The target is a type II toxin-antitoxin system RelE/ParE family toxin.

Target sequence: MAWHVELIPDAEAELLSLPPDMCARFLHIAEMLAEFGPQRVGMPHVRPLEGKLWEIRMTGWDGIARAIYVTRTGQRLVVLHVFVKKTQKTPRRAIETAVARMKED

Starting nanobody, numbered sequentially along the chain: EVQLLESGGGEVQPGGSLRLSCAASGFTISNDIFHWYRQAPGKQREWVSTILSGGSTDYAESVKGRFTISRDNAKNTLYLQMSSLRAEDTAVYYCARVTLGGRLDTVWGQGTLVTVKP

Predicted structure:
């Protein structure tokens, strides 16, 4: 069964602000997620963060981007926050942003 | 009705070139997002290239430098120019249109076969 990949308005705006190579990477990973679901896609494309949160991993030539998502009923994958990171660790601020957006969703 | 129709596939010798076309109907190609994918026999479908709404492009490492995605808005057509073809490029090639707006939605073409002779 197909999954639905959704982005809340703030996350969609963040996606469209990414460097083009990272935006393209997100889109083709999202297509895999829509077709196969997050369990079948797995590493290296997605990994758990904390609680209900997961991340999509977009690596380009000059940087690293991440998209934080939650799954909802009806096979919905909802992207809450998209950002560029300067370090290997997902920033605490990014997780806090995603948590706040998850509660408002 | 939104439809995509691929053409231009066929048999080619190693080192040869082909241009695939993807004609759009039911909508106007302008600032949409498009991919090319391919599926070789017995393998999963593989991303090849993307063109973003602003015209920026990206490619899978296996095709970078050999393939070029482009579009011609006047002809309402997406292209994949393939050169330096290898046996491993043998596959059915699909174009796809992606839209955003809360939910990612993808329309697929039917595919066109490319065979690179050994």
């Amino acid at each position: 069964m197909a999954w639905h990949v959704e982005l809340i308005p703030d996350a969609e705006a963040e996606l469209l602000s990414l460097p083009p190579d990272m935006c393209a990477r997100f889109l083709h990973i999202a297509e895999m997620l829509a077709e196969f679901g997050p369990q079948r896609v797995g590493m290296p494309h997605v990994r758990p963060l904390e609680g209900k949160l997961w991340e999509i991993r977009m690596t380009g030539w000059d940087g690293i981007a991440r998209a934080i998502y939650v799954t909802r009923t009806g096979q919905r994958l909802v992207v809450l926050h998209v950002f560029v990171k300067k370090t290997q660790k997902t920033p605490r601020r990014a997780i806090e942003t995603a948590v706040a957006r998850m509660k408002e969703d | 009705e939104v439809q995509l129709l691929e053409s231009g596939g066929g048999e080619v010798q190693p080192g040869g070139s082909l241009r695939l076309s993807c004609a759009a109907s039911g909508f106007t190609i302008s600032n949409d997002i498009f991919h090319w994918y391919r599926q070789a026999p017995g393998k999963q479908r593989e991303w090849v290239s993307t063109i973003l709404s602003g015209g920026s492009t990206d490619y899978a490492e296996s095709v970078k430098g050999r393939f070029t995605i482009s579009r011609d808005n006047a002809k309402n057509t997406l292209y994949l120019q393939m050169s330096s073809l290898r046996a491993e490029d043998t596959a059915v090639y699909y174009c796809a249109r992606v839209t955003l707006g809360g939910r990612l939605d993808t329309v697929w073409g039917q595919g066109t076969l490319v065979t690179v002779k050994p």

All structures and binding outcomes described here are computed predictions, not measurements.

Problem: What happens when the binder's CDR2 receives the substitution Leu52Ile?

Solution: It is predicted to impair binding, so the starting design remains the baseline. Both side chains rest against the target's Pro20 and Cys23, but elsewhere the binder's Asp58 loses its salt bridge to target Arg25, and its Tyr37 leaves target Glu31. Isoleucine branches closer to the backbone, which may shift how the binder sits.

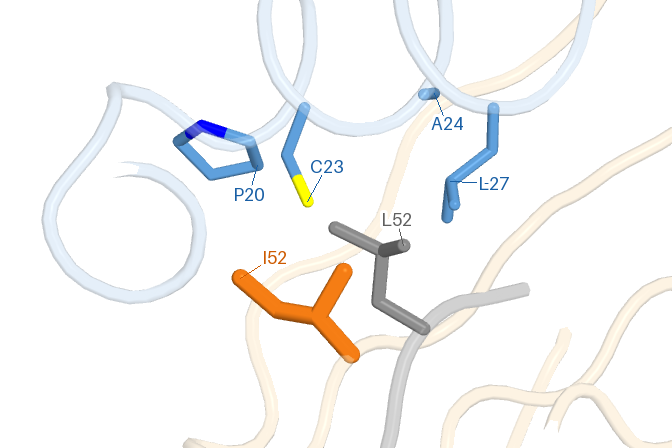
Leu52Ile beside target Pro20 and Cys23, with the old side chain gray, the new one orange and target residues blue. Here and below, any dashes link polar atoms that lie close in one sampled model; a bond that most other predictions lack is treated as absent in the text.

Problem: How does Gly102Leu, in CDR3, fare?

Solution: It is predicted to be severely damaging and is dropped. The glycine's backbone hydrogen-bonds to target Glu12 and to the backbone of target Leu7. With leucine, the binder cannot be placed reliably. The loop's close approach to the target probably depends on glycine's small size or flexibility.

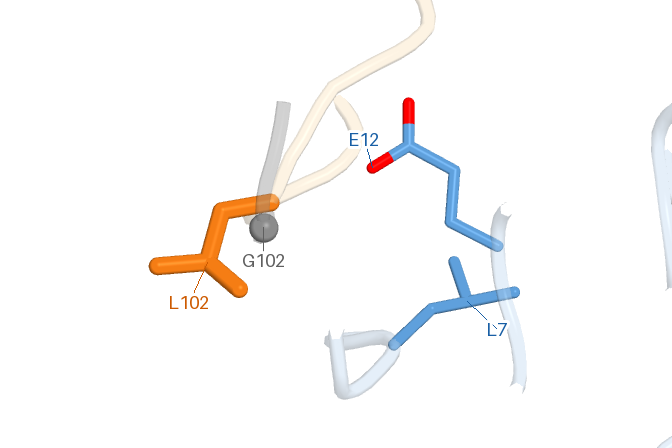
Gly102Leu with target Leu7 and Glu12.

Problem: What follows from pairing Asp58Lys in CDR2 with Gly101His in CDR3?

Solution: The pair is computed to be highly unfavorable, and neither is kept. In the baseline, Asp58 touches target Asp21 and Ala24 and pairs with target Arg25, while the Gly101 backbone hydrogen-bonds to target Glu12. The variant has no dependable bound structure. Lysine might repel that arginine, or histidine might distort the loop, but this round cannot separate the two.

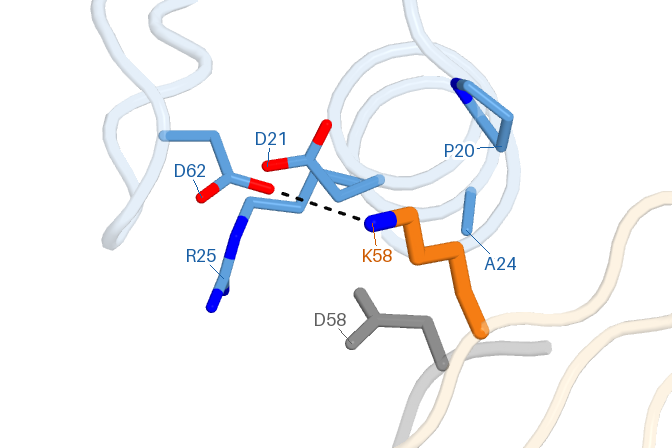
Asp58Lys near target Asp21, Ala24 and Arg25.

Problem: What do Ser56Met in CDR2 and Arg103Gly in CDR3 do together?

Solution: They are predicted to impair binding greatly, and the baseline stands. Ser56 ordinarily lies against target Pro20, and Arg103 lies along target His4 and Glu6, forming a salt bridge with the latter. The variant's placement is too uncertain to show new contacts. Glycine could loosen the loop and methionine could crowd the proline, so either may be responsible.

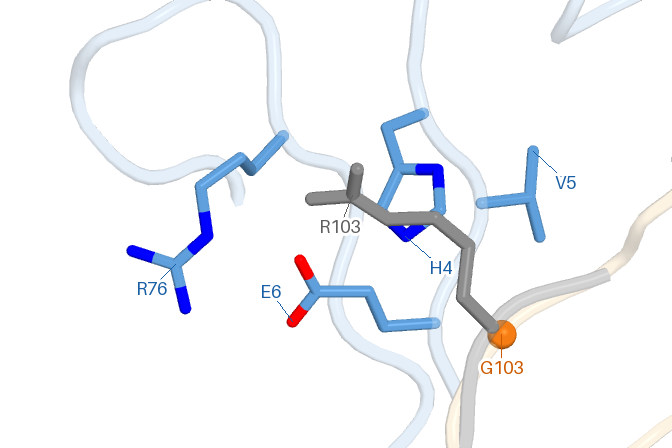
Arg103Gly with target His4, Val5, Glu6 and Arg76.

Problem: How does the binder respond to Thr106Glu in CDR3?

Solution: The substitution is computed to be strongly unfavorable and is discarded. Threonine touches and hydrogen-bonds to the target's Glu31, whereas the glutamate variant yields no convincing complex. Repulsion between two neighboring carboxylates is a likely cause.

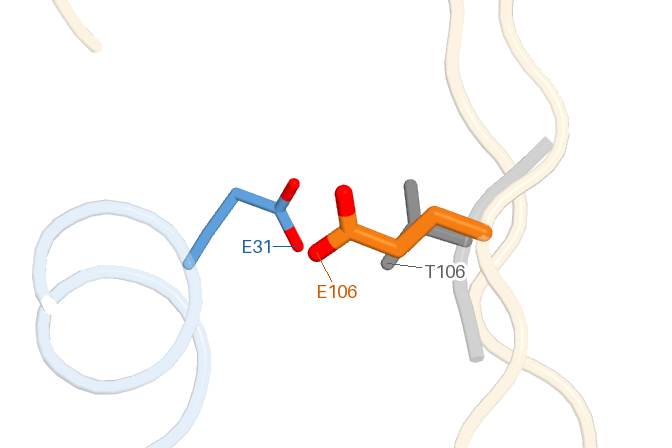
Thr106Glu, laid onto the baseline's pose, beside target Glu31.

Problem: What about Thr106Val at the same position?

Solution: Valine is predicted to impair binding, so threonine stays. Similar in shape but lacking a hydroxyl, valine still touches target Glu31 without hydrogen-bonding to it. The binder's His35 and Tyr37 bond to that glutamate instead, while its Trp108 loses contact. The rearrangement apparently does not make up for the missing hydroxyl.

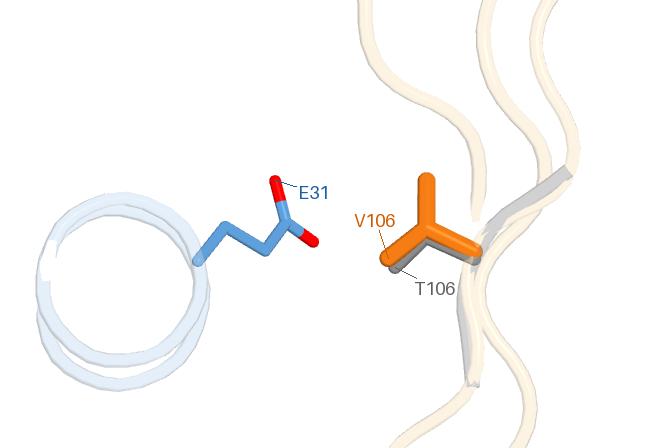
Thr106Val next to target Glu31.

Problem: What is the effect of Leu100Phe in CDR3?

Solution: It is predicted to be damaging and is not retained. Leucine contacts the target's Glu12 and Leu16, and phenylalanine also reaches its Leu15 and Leu27. However, binder Gly101 and Gly102 both lose their backbone hydrogen bonds to target Glu12. The ring seems to gain hydrophobic contact by pushing the loop off a polar anchor.

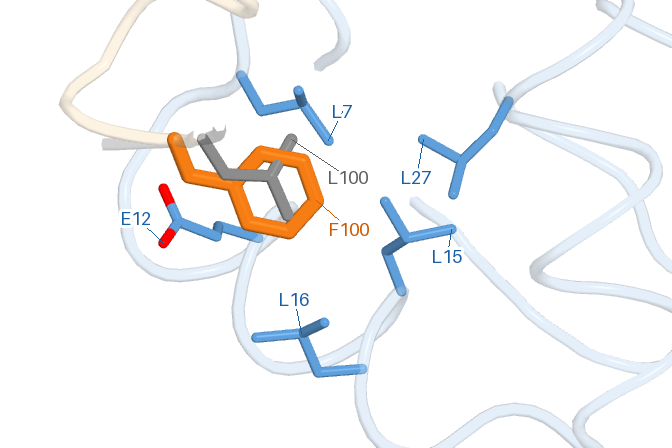
Leu100Phe among target Glu12, Leu15, Leu16 and Leu27.

Problem: How does His35Asp, in CDR1, compare with the baseline?

Solution: It is computed to be unfavorable, and histidine remains. Histidine leans on target Leu27, but aspartate makes no lasting contact, and the binder's Trp108 also leaves target Glu31. A short, charged side chain is plausibly a poor partner for leucine.

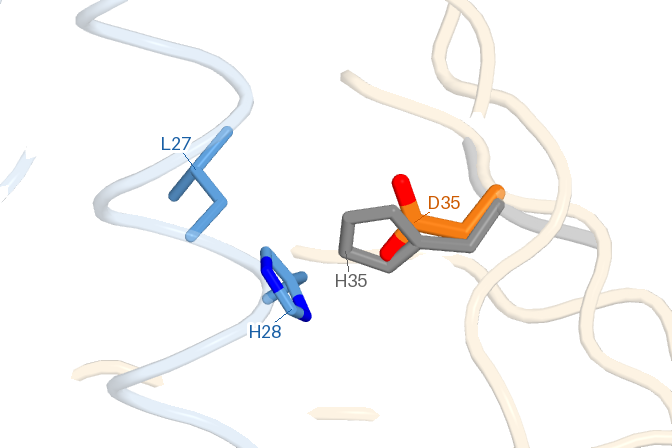
His35Asp with target Leu27 and His28.

Problem: What does Leu104Phe do in CDR3?

Solution: This substitution is computed to be very unfavorable, leaving the baseline unchanged. Both residues touch target Val5 and share a backbone hydrogen bond with it. Phenylalanine adds contacts with target Leu27, Ala30 and Glu31, while binder Arg103 loses its packing against target Glu6. The ring may be too bulky for the space between the target's strand and helix.

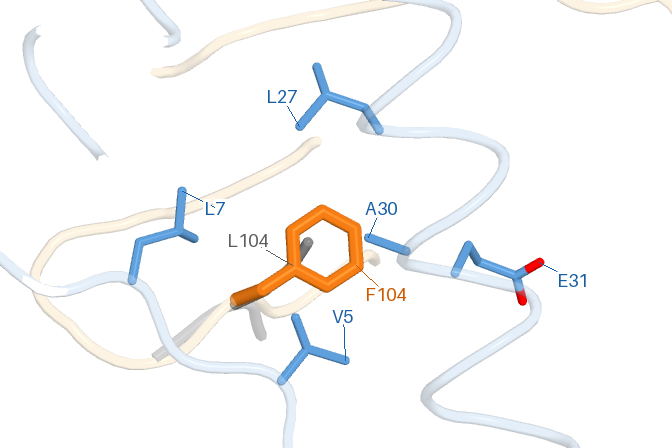
Leu104Phe with target Val5, Leu27, Ala30 and Glu31.

Problem: What comes of Thr50Ser in CDR2?

Solution: It is predicted to impair binding sharply and is set aside. Threonine sits against the target's Ala24, which serine only grazes. The missing methyl group may leave a gap, although that hardly explains so large an effect.

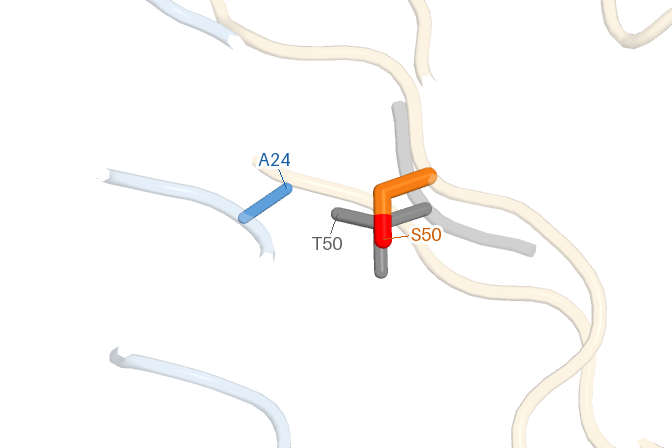
Thr50Ser beside target Ala24.

Problem: How do Leu104Ile and Asp105Arg, neighbors in CDR3, fare together?

Solution: The pair is predicted to improve binding and becomes the baseline. Isoleucine keeps the backbone bond and contact with target Val5 and also reaches target Leu7 and Phe26, suggesting a closer hydrophobic fit. Neither residue at binder position 105 holds a contact, though arginine could suit the acidic surface at a distance. The gain cannot be assigned to either substitution alone.

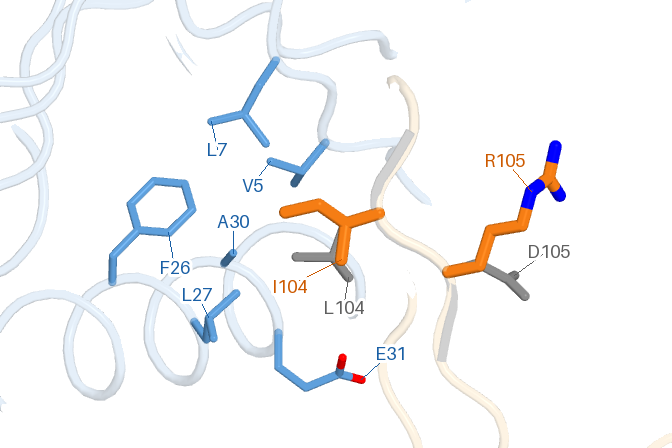
Leu104Ile and Asp105Arg with target Val5, Leu7 and Phe26.

Problem: What results from Ile33Val in CDR1 with Thr106Tyr in CDR3?

Solution: The combination is predicted to be damaging and is dropped. Valine touches target Leu27, as isoleucine does. Tyrosine stays against target Glu31 but now hydrogen-bonds to the target backbone at Leu27 and Glu31, and binder Leu100 loses contact with target Glu12. The larger side chain may displace CDR3, though the smaller valine could also contribute.

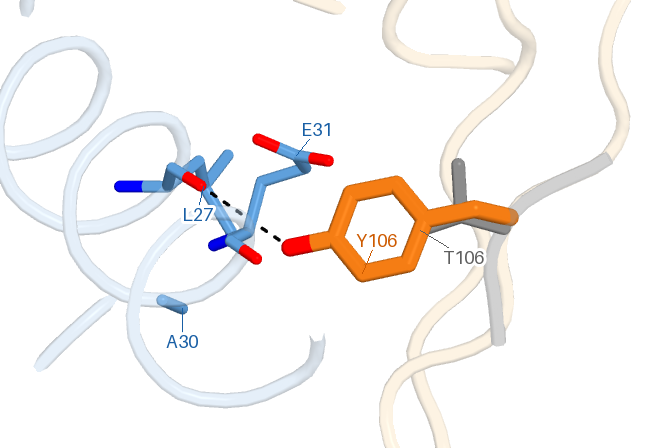
Thr106Tyr with target Leu27, Ala30 and Glu31.

Problem: How does Arg103Gln, in CDR3, affect the design?

Solution: It is computed to be unfavorable, so arginine stays. Glutamine touches and hydrogen-bonds to target His4 but gives up the salt bridge and packing with target Glu6. Farther away, binder Arg45, Trp47 and Ser56 lose their respective contacts with target Glu35, His28 and Pro20. The cost may lie in this wider shift.

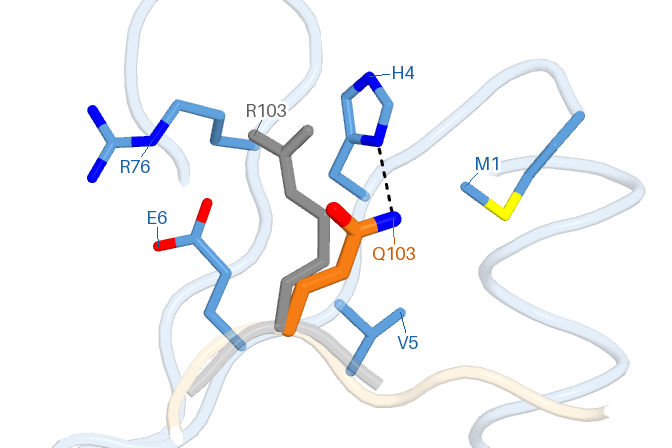
Arg103Gln near target His4, Glu6 and Arg76.

Problem: What happens with Asp32Glu in CDR1?

Solution: It is predicted to be advantageous and joins the baseline. Neither aspartate nor the longer glutamate keeps in touch with the target, so the contacts do not explain the gain.

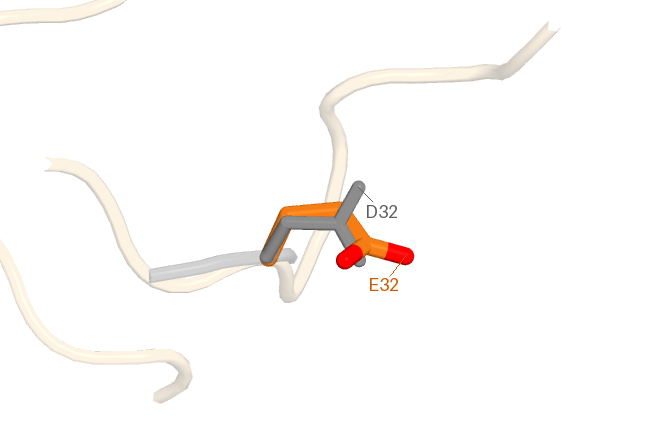
Asp32Glu, with no target residue close enough to draw.

Problem: How does Asp58Val, in CDR2, turn out?

Solution: Valine is computed to be favorable and is carried forward. In this baseline, aspartate touches target Asp21 and Ala24 without its earlier salt bridge. Valine keeps both contacts and adds target Pro20, while binder Tyr37 moves from target Glu31 to His28 and binder Arg45 loses a salt bridge to that glutamate. Valine probably helps by adding nonpolar contact and removing a negative charge beside target Asp21.

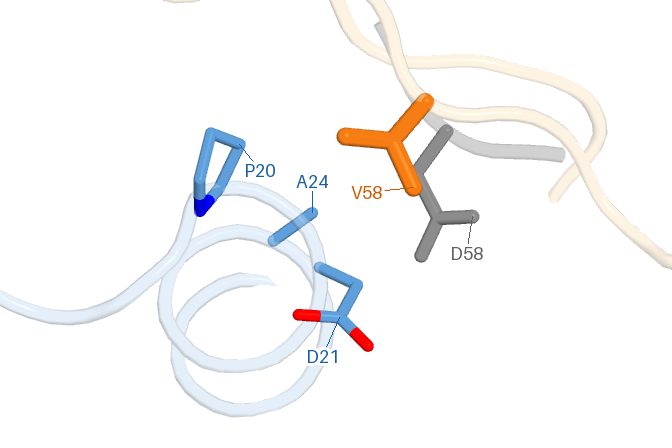
Asp58Val with target Pro20, Asp21 and Ala24.

Problem: What is the effect of Arg103Leu in CDR3?

Solution: It is predicted to be tolerated, with essentially no change, and the baseline keeps arginine. Leucine retains only the contact with target His4, losing the salt bridge to target Glu6 but also the like charge near target Arg76. These effects may offset each other, and the salt bridge appears dispensable.

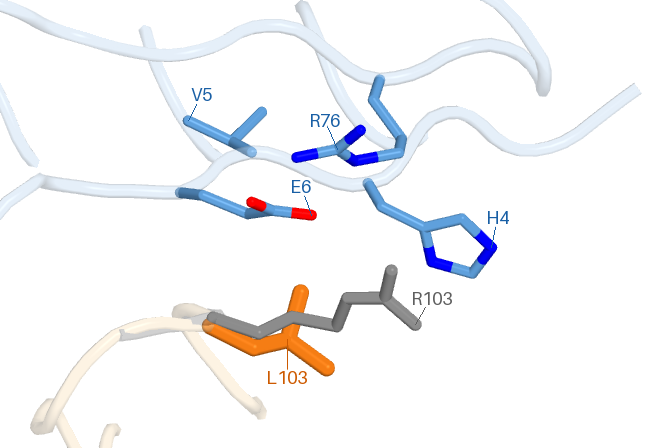
Arg103Leu beside target His4, Glu6 and Arg76.

The best design carries Asp32Glu, Asp58Val, Leu104Ile and Asp105Arg. It has a confidently modelled interface and is predicted to bind far better than the start.

Final sequence: EVQLLESGGGEVQPGGSLRLSCAASGFTISNEIFHWYRQAPGKQREWVSTILSGGSTVYAESVKGRFTISRDNAKNTLYLQMSSLRAEDTAVYYCARVTLGGRIRTVWGQGTLVTVKP

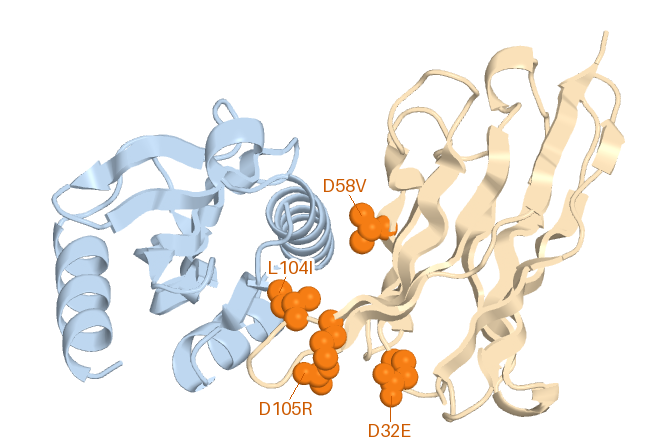
The final complex, with the target pale blue, the binder pale orange and the side chains changed from the start as orange spheres.

The predictions favor a CDR3 whose backbone pairs with the target's strand at Val5 and Leu7, with glycines at binder positions 101 and 102 bonding to target Glu12. Around these, the preferred binder residues are aliphatic Leu100 and Ile104 (tested only alongside Arg105), arginine or leucine at 103 against target His4, and the small hydroxyl-bearing Thr106 facing target Glu31.

Along the target's helix from Pro20 to Leu27, the predictions favor compact, largely nonpolar contact from binder Thr50, Leu52 and Val58, with His35 retained. Binder Glu32 is preferred for reasons the contacts leave open. The computed outcomes argue against aromatic rings at binder positions 100 and 104, a bulky side chain at 102, acids at 35, 58 and 106, and trimming Thr50 to serine. Extra contacts alone do not ensure better predicted binding.